The target is a DUF4440 domain-containing protein from Bacillales.

Target sequence (possibly a single domain): MENESAALKKHLCQLEQMLLKPEIRSSPKEPEKLLADDFFEFGSSGVDEGGLNIRKMTLYDFKIHPLSENAVLPTFRVKDETRRQDTLRSSIWKFCDGRWQMFFHQGTLIKS

Starting nanobody, numbered sequentially along the chain: EVQLVESGGGLVQAGGSLRLSCVASGISLEDSFNAWYRQPPGNERDWVATIGDGFISYADSVKGRFTVSRDNAKNTLYLQMNSLEPEDTATYYCWDQRNGIWGQGTLVTVSS

Modelled complex:
Amino acid sequence: MENESAALKKHLCQLEQMLLKPEIRSSPKEPEKLLADDFFEFGSSGVDEGGLNIRKMTLYDFKIHPLSENAVLPTFRVKDETRRQDTLRSSIWKFCDGRWQMFFHQGTLIKS
Amino acid sequence: EVQLVESGGGLVQAGGSLRLSCVASGISLEDSFNAWYRQPPGNERDWVATIGDGFISYADSVKGRFTVSRDNAKNTLYLQMNSLEPEDTATYYCWDQRNGIWGQGTLVTVSS
């Protein structure tokens, strides 16, 4: 059993859930900053969004796809009950400066 | 009460060794990624080493001299520091990425 893959999946799932909280996302300068300095993202429908709707969002169907020893592609769904929208999400996480940091995120709106 | 408490710092001569400990309370280190960082006097906090299940990585400046380890039964992170040099003088902090929590730090002073 590849314990490394299971532990990393659990770890990144928890970090993705934390990033649904805006105070975590805007954490400015410590290693607790989860976003890479060169982070970029595309929002739902191709529009970048910094929306704050943490009360009613649920992450599910989380999977990881290792790209290298230091880079991983998680894929998952987010149910946004506040906006009545579901999205498919993907991210690229890199191990950099001692920690896993999100380099890229993209969401795609799903018709419910 | 969630906290990380470092210990084991002190004054040591160049070429000497120290072992730092970081005991976690209120959270589990298992399945997380944990790291040691250090802040030299008047400088920014620098990464030293990171450990997760099946994953260990070191900054280039400490490779071969420092060893990070974790005892999940004792919920404790360790840093064995050998062949210490004056430039290793810093406050050493442990960190848990899953919970975004830092310890208070333990001072290591390496004299020539």

All structures and outcomes here are computed predictions, not measurements.

## Design 1: D31R and G100R

With D31R and G100R, the nanobody is predicted to bind worse than the start, and both are dropped. Asp31 in CDR1 forms a salt bridge with target Lys10, while Gly100 in CDR3 only grazes target Glu32. The variant has no reliable pose to inspect, but arginine at 31 would put one positive charge against another, a plausible cost.

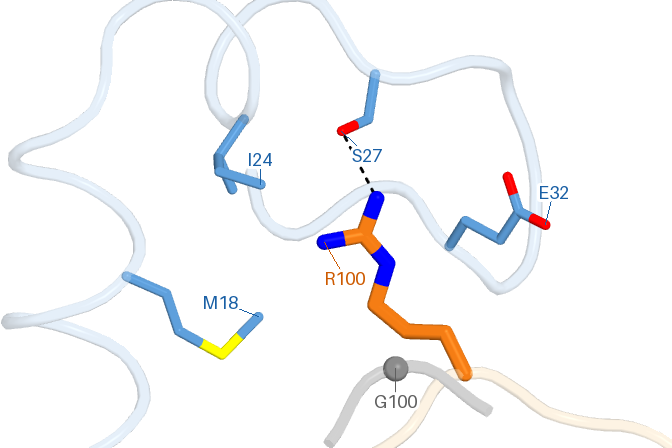
G100R near target Met18, Ile24, Ser27 and Glu32, with the old residue gray, the new one orange and the target's residues blue. The close-ups each come from a single predicted structure, whose polar contacts are dashed; the text goes by what most predictions agree on, which may be fewer bonds.

## Design 2: S57T and W95Y

S57T and W95Y leave predicted binding about the same, so the start remains the running best. In CDR2, Thr57 rests against target Phe95 just as serine does. In CDR3, the smaller Tyr95 keeps tryptophan's contact with target Arg99 but loses target Pro31. Framework Tyr37 gains packing against target Asp97, which may offset that loss.

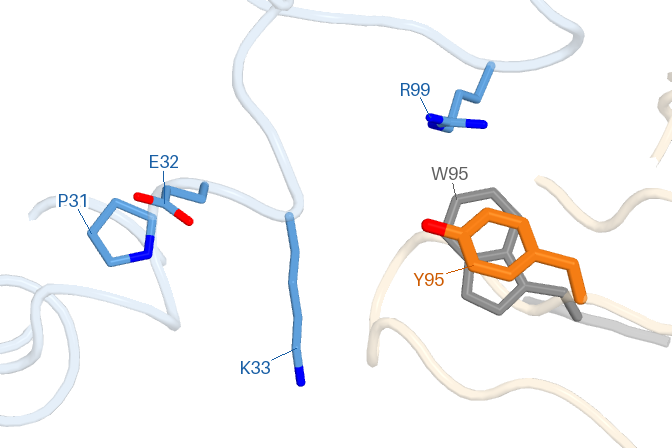
W95Y beside target Pro31, Glu32, Lys33 and Arg99.

## Design 3: D31M and F55Y

Combining D31M with F55Y gives a much poorer predicted binder, and neither is kept. Methionine cannot reproduce Asp31's salt bridge to target Lys10. Tyrosine adds a hydroxyl to the CDR2 ring that lies against target Phe95. With no dependable pose, the size of the drop is unexplained and cannot be pinned on either substitution.

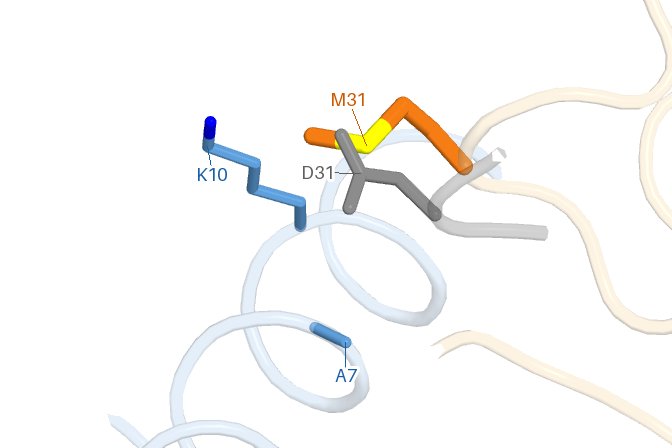
D31M with target Ala7 and Lys10.

## Design 4: Q97K and G100K

Q97K and G100K are predicted to impair binding severely, leaving the start in place. Binder Gln97 hydrogen-bonds to target His11 and the backbone of target Trp100, and packs against both residues as well as Leu15 and Leu34. Its amide can donate and accept hydrogen bonds, whereas lysine only donates and would bring a charge into a largely nonpolar site. That is a likely problem, though no convincing pose emerges and Lys100 may contribute too.

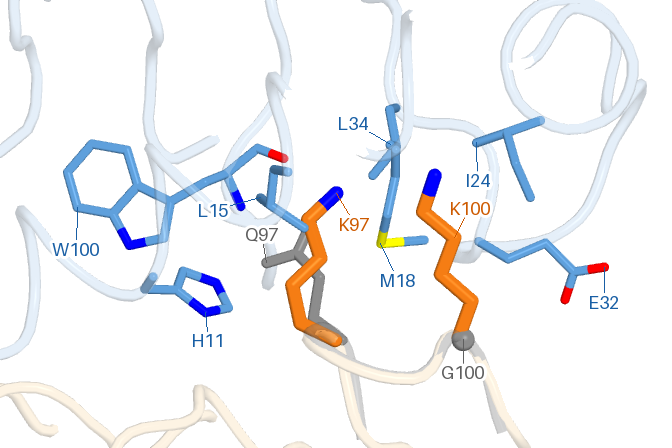
Q97K and G100K laid onto the earlier design's pose, near target His11, Leu15, Met18, Glu32, Leu34 and Trp100.

## Design 5: S57R and R98L

The design carrying S57R and R98L is a better predicted binder and becomes the running best. Arg57 keeps serine's contact with target Phe95 and is long enough to hydrogen-bond to target Asn70 and the backbone of Glu69. In CDR3, Leu98 sits against target Gln14 as arginine did, without the charge. Binder Phe55 also picks up target Trp100. The new hydrogen bonds are an attractive explanation, but either substitution could be responsible.

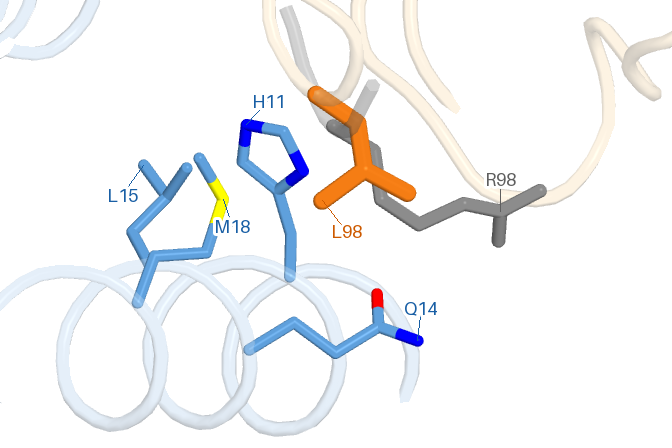
R98L alongside target His11, Gln14, Leu15 and Met18.

## Design 6: F55G and L98A

F55G with L98A is predicted to bind worse than the running best, so both are discarded. Glycine removes the ring that covers target Phe95 and Trp100, leaving no lasting contact. Ala98 only skims target His11, Gln14, Leu15 and Met18, where leucine packs properly against Gln14. Both substitutions take away nonpolar surface, which probably accounts for the decline.

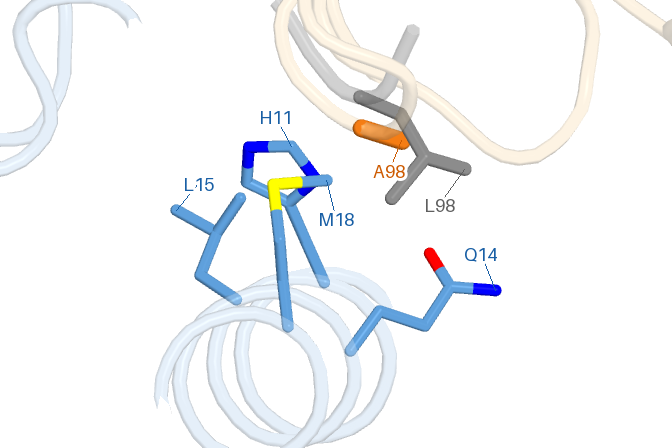
L98A facing target His11, Gln14, Leu15 and Met18.

## Design 7: F55Y and G100D

Together, F55Y and G100D are predicted to improve binding, making this the running best. Tyr55 trades target Phe95 for Glu4, stays against target Trp100 and adds a hydrogen bond to it. Asp100 packs against target Lys33 and forms a salt bridge with it, where glycine makes only glancing contact.

Elsewhere, binder Leu98 reaches target Met18, and Tyr37 packs against target Asp97. Binder Asp31 exchanges its Lys10 salt bridge for a backbone hydrogen bond with target Gln14, so that bridge appears dispensable here. Since F55Y also occurs in design 3, its effect depends on the background or on its partner substitution.

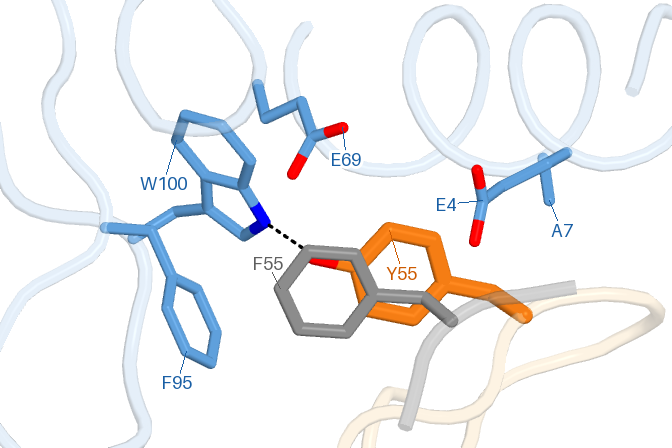
F55Y among target Glu4, Ala7, Glu69, Phe95 and Trp100.

## Design 8: Y55V and D100Y

Y55V plus D100Y makes a far poorer predicted binder, and the running best stands. Val55 still touches target Glu4 but loses both the packing and the hydrogen bond with target Trp100. Tyr100 lies against target Lys33 without a charge to pair with it. Binder Leu98 loses target Met18, and Asp31 switches from target Gln14 back to Lys10. That restored salt bridge apparently cannot make up for the losses.

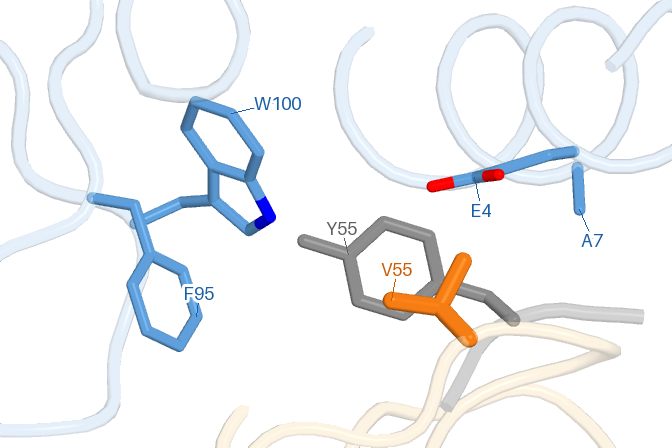
Y55V with target Glu4, Ala7, Phe95 and Trp100.

## Design 9: F33Q and G54N

After F33Q and G54N, the nanobody is predicted to bind worse, and neither carries forward. Phe33 in CDR1 spans target Ala7, Leu8, His11 and Trp100, while the polar Gln33 retains only His11. In CDR2, Asn54 packs against target Asn3, which glycine merely brushes. Binder Tyr55 gains target Phe95 and Gln97 gains target Leu15, while Asp31 loses its bond to target Gln14. Removing the broad ring from a mostly hydrophobic patch seems the likeliest cost.

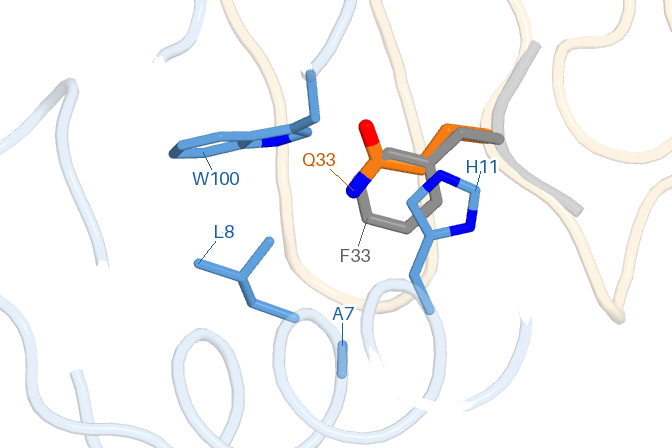
F33Q opposite target Ala7, Leu8, His11 and Trp100.

## Design 10: R57H and Q97Y

R57H and Q97Y yield a design predicted to bind much worse, which is set aside without a trustworthy pose. In the running best, Arg57 leans on target Phe95, and Gln97 bridges target His11 and the Trp100 backbone with hydrogen bonds. Histidine has less reach than arginine, and a bulky tyrosine is unlikely to match the amide's geometry. This echoes design 4, though again Gln97 is not changed alone.

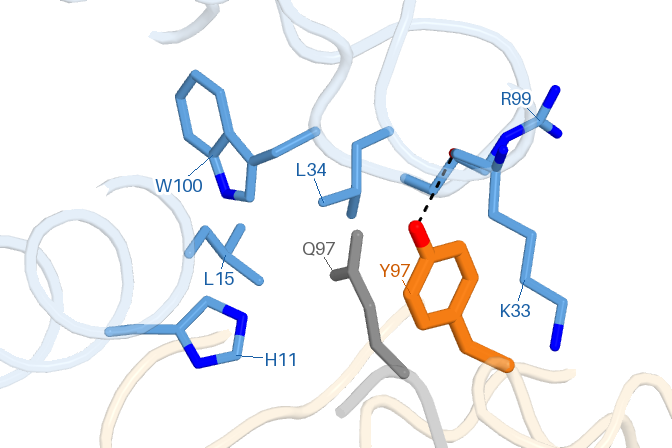
Q97Y surrounded by target His11, Leu15, Lys33, Leu34, Arg99 and Trp100.

## Design 11: R57L and D100I

The pair R57L and D100I is predicted to impair binding greatly, and the running best is unchanged. Isoleucine cannot form Asp100's salt bridge with target Lys33. Leucine could in principle replace Arg57's packing on target Phe95, but offers nothing to the polar Glu69 and Asn70 nearby. Both explanations are tentative, because the variant cannot be placed on the target with confidence.

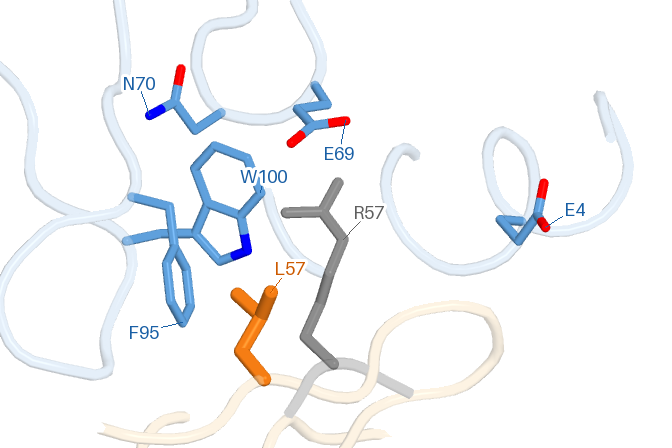
R57L near target Glu4, Glu69, Asn70, Phe95 and Trp100.

## Design 12: F33V and D100Q

A poorer predicted binder results from F33V and D100Q, so both are dropped. Val33 keeps target His11 but loses Ala7, Leu8 and Trp100, just as glutamine does, suggesting that this position needs size as well as hydrophobicity. Gln100 still lies against target Lys33, but the neutral amide forms no salt bridge. Binder Gln97 gains target Leu15, apparently too little to compensate.

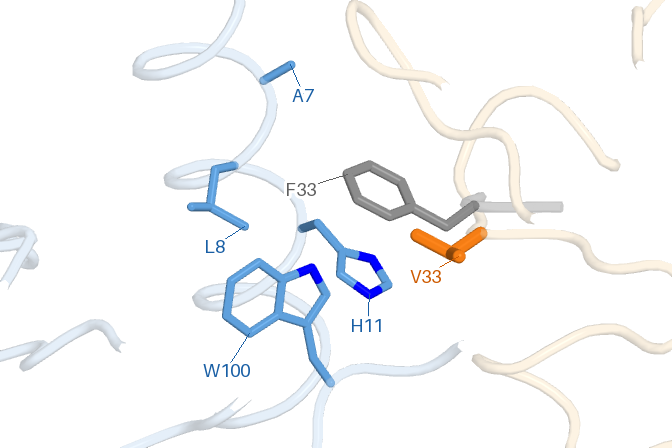
F33V with target Ala7, Leu8, His11 and Trp100.

## Design 13: N34M and G52L

With N34M and G52L, the nanobody is predicted to bind better, and this becomes the running best. Position 34 in CDR1 makes no persistent target contact as either residue. In CDR2, Leu52 packs against target Ala7, Leu8 and His11, where glycine offers nothing. Binder Phe33 gives up Leu8 and gains target Phe95 and Arg99. Binder Asp31 returns from target Gln14 to its Lys10 salt bridge, and Tyr37 loses its packing on target Asp97.

Leucine's coverage of the target helix is the likely benefit, although an indirect effect of Met34 cannot be excluded.

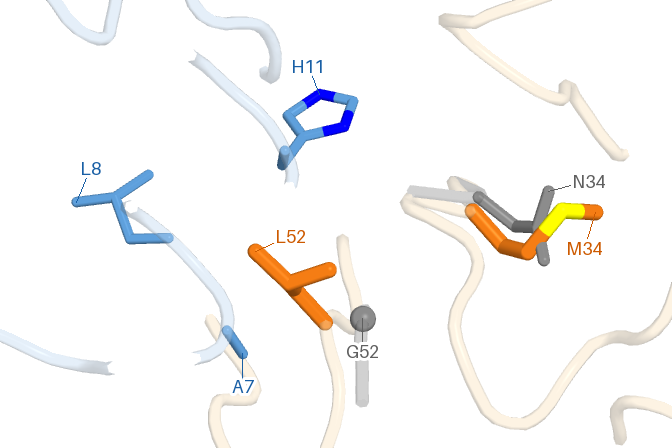
G52L and N34M, shown with target Ala7, Leu8 and His11.

## Design 14: D53E and Y55F

D53E and Y55F make no clear difference to predicted binding and are not adopted. In CDR2, Asp53 packs against target Ala7, whereas the longer Glu53 hardly reaches it. Tyr55 now only brushes target Asn3, while Phe55 settles against target Phe95 and Trp100. The gain and loss may cancel, or both may be minor.

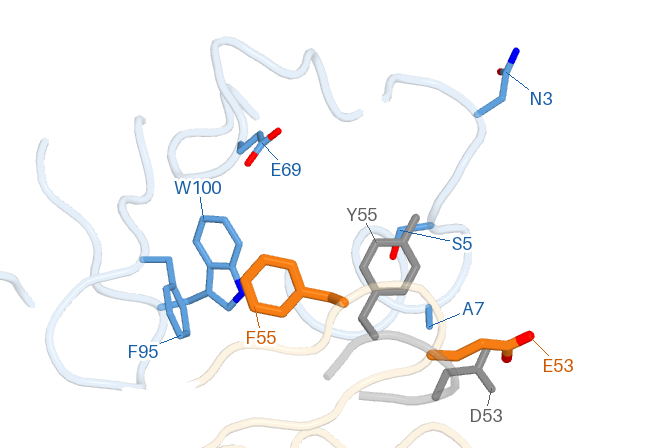
Y55F and D53E near target Asn3, Ala7, Glu69, Phe95 and Trp100.

## Design 15: M34L and Y55F

M34L with Y55F is predicted to bind about as well as the running best, which stays. Like methionine, Leu34 in the binder has no steady contact with the target. Phe55 again finds target Phe95 and Trp100, while binder Asp100 loses its packing against target Lys33. Taken with design 14, this suggests the hydroxyl at 55 matters little in this background.

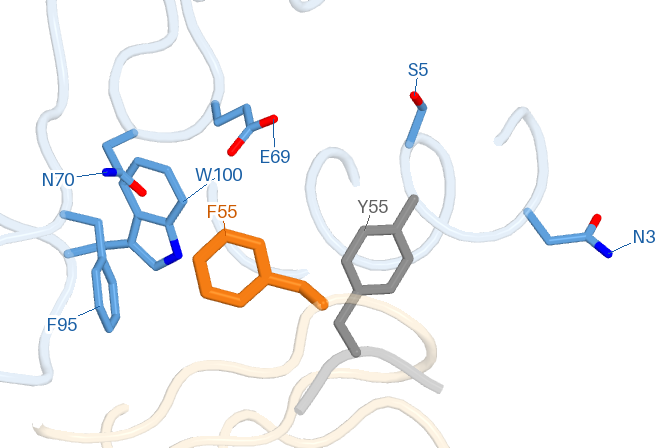
Y55F with target Asn3, Ser5, Glu69, Asn70, Phe95 and Trp100.

## Design 16: F33V and L52V

F33V and L52V are predicted to impair binding, and neither is retained. Val33 holds only target His11, giving up Phe95, Arg99 and Trp100. Val52 holds only target Ala7, giving up Leu8 and His11. Binder Gln97 also loses target Leu15. Valine is nonpolar like the residues it replaces, so the likely trouble is that it is too short to fill this space.

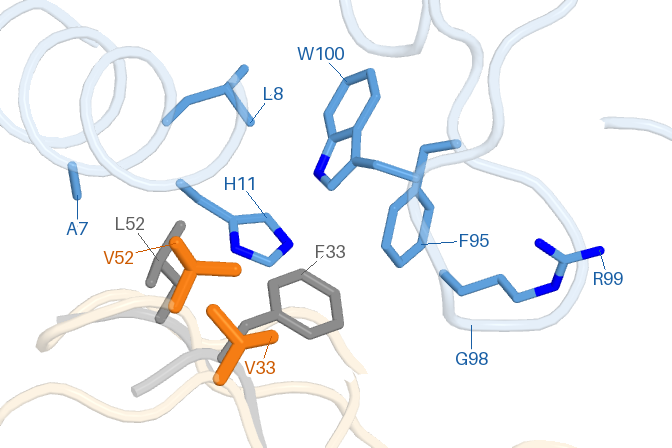
F33V and L52V facing target Ala7, Leu8, His11, Phe95, Arg99 and Trp100.

## What the predictions favor

The overall best is design 13, which carries N34M, G52L, F55Y, S57R, R98L and G100D. It is a far better predicted binder than the start, with a moderately confident modelled interface.

Final sequence: EVQLVESGGGLVQAGGSLRLSCVASGISLEDSFMAWYRQPPGNERDWVATILDGYIRYADSVKGRFTVSRDNAKNTLYLQMNSLEPEDTATYYCWDQLNDIWGQGTLVTVSS

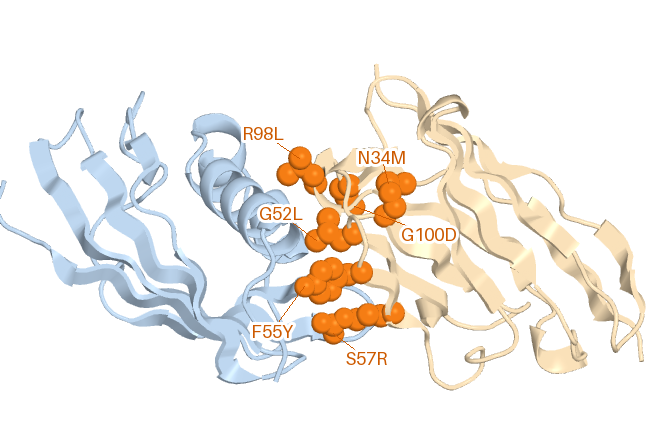
The whole final complex, with the target pale blue, the binder pale orange and the side chains that differ from the start as orange spheres.

Because substitutions always come in pairs, individual preferences are inferences. At the center, the predictions favor large nonpolar side chains: binder Leu52 against target Ala7, Leu8 and His11, and binder Phe33 against target His11, Phe95, Arg99 and Trp100. Beside them, they favor Gln97, whose neutral amide links target His11 to the Trp100 backbone.

Binder Trp47 and Thr50 pack on target Phe95, while Tyr37 and Thr50 hydrogen-bond to the backbone of target Asp97 and Gly98, respectively. None of these binder positions is varied, so their alternatives are unknown.

Around the edge, the predictions favor aspartates at binder positions 31 and 100, opposite target Lys10 and Lys33. They also favor a long hydrogen-bond donor such as Arg57 toward target Glu69 and Asn70, and leucine at 98 against target Gln14. Either phenylalanine or tyrosine serves at 55, and there appears to be some latitude at binder positions 34, 53 and 95.

The changes to avoid are those found in the poorer predicted binders: shrinking binder positions 33, 52, 55 or 98, putting lysine or tyrosine at 97, swapping Arg57 for histidine or leucine, and placing positive or neutral replacements where the two aspartates face the target's lysines.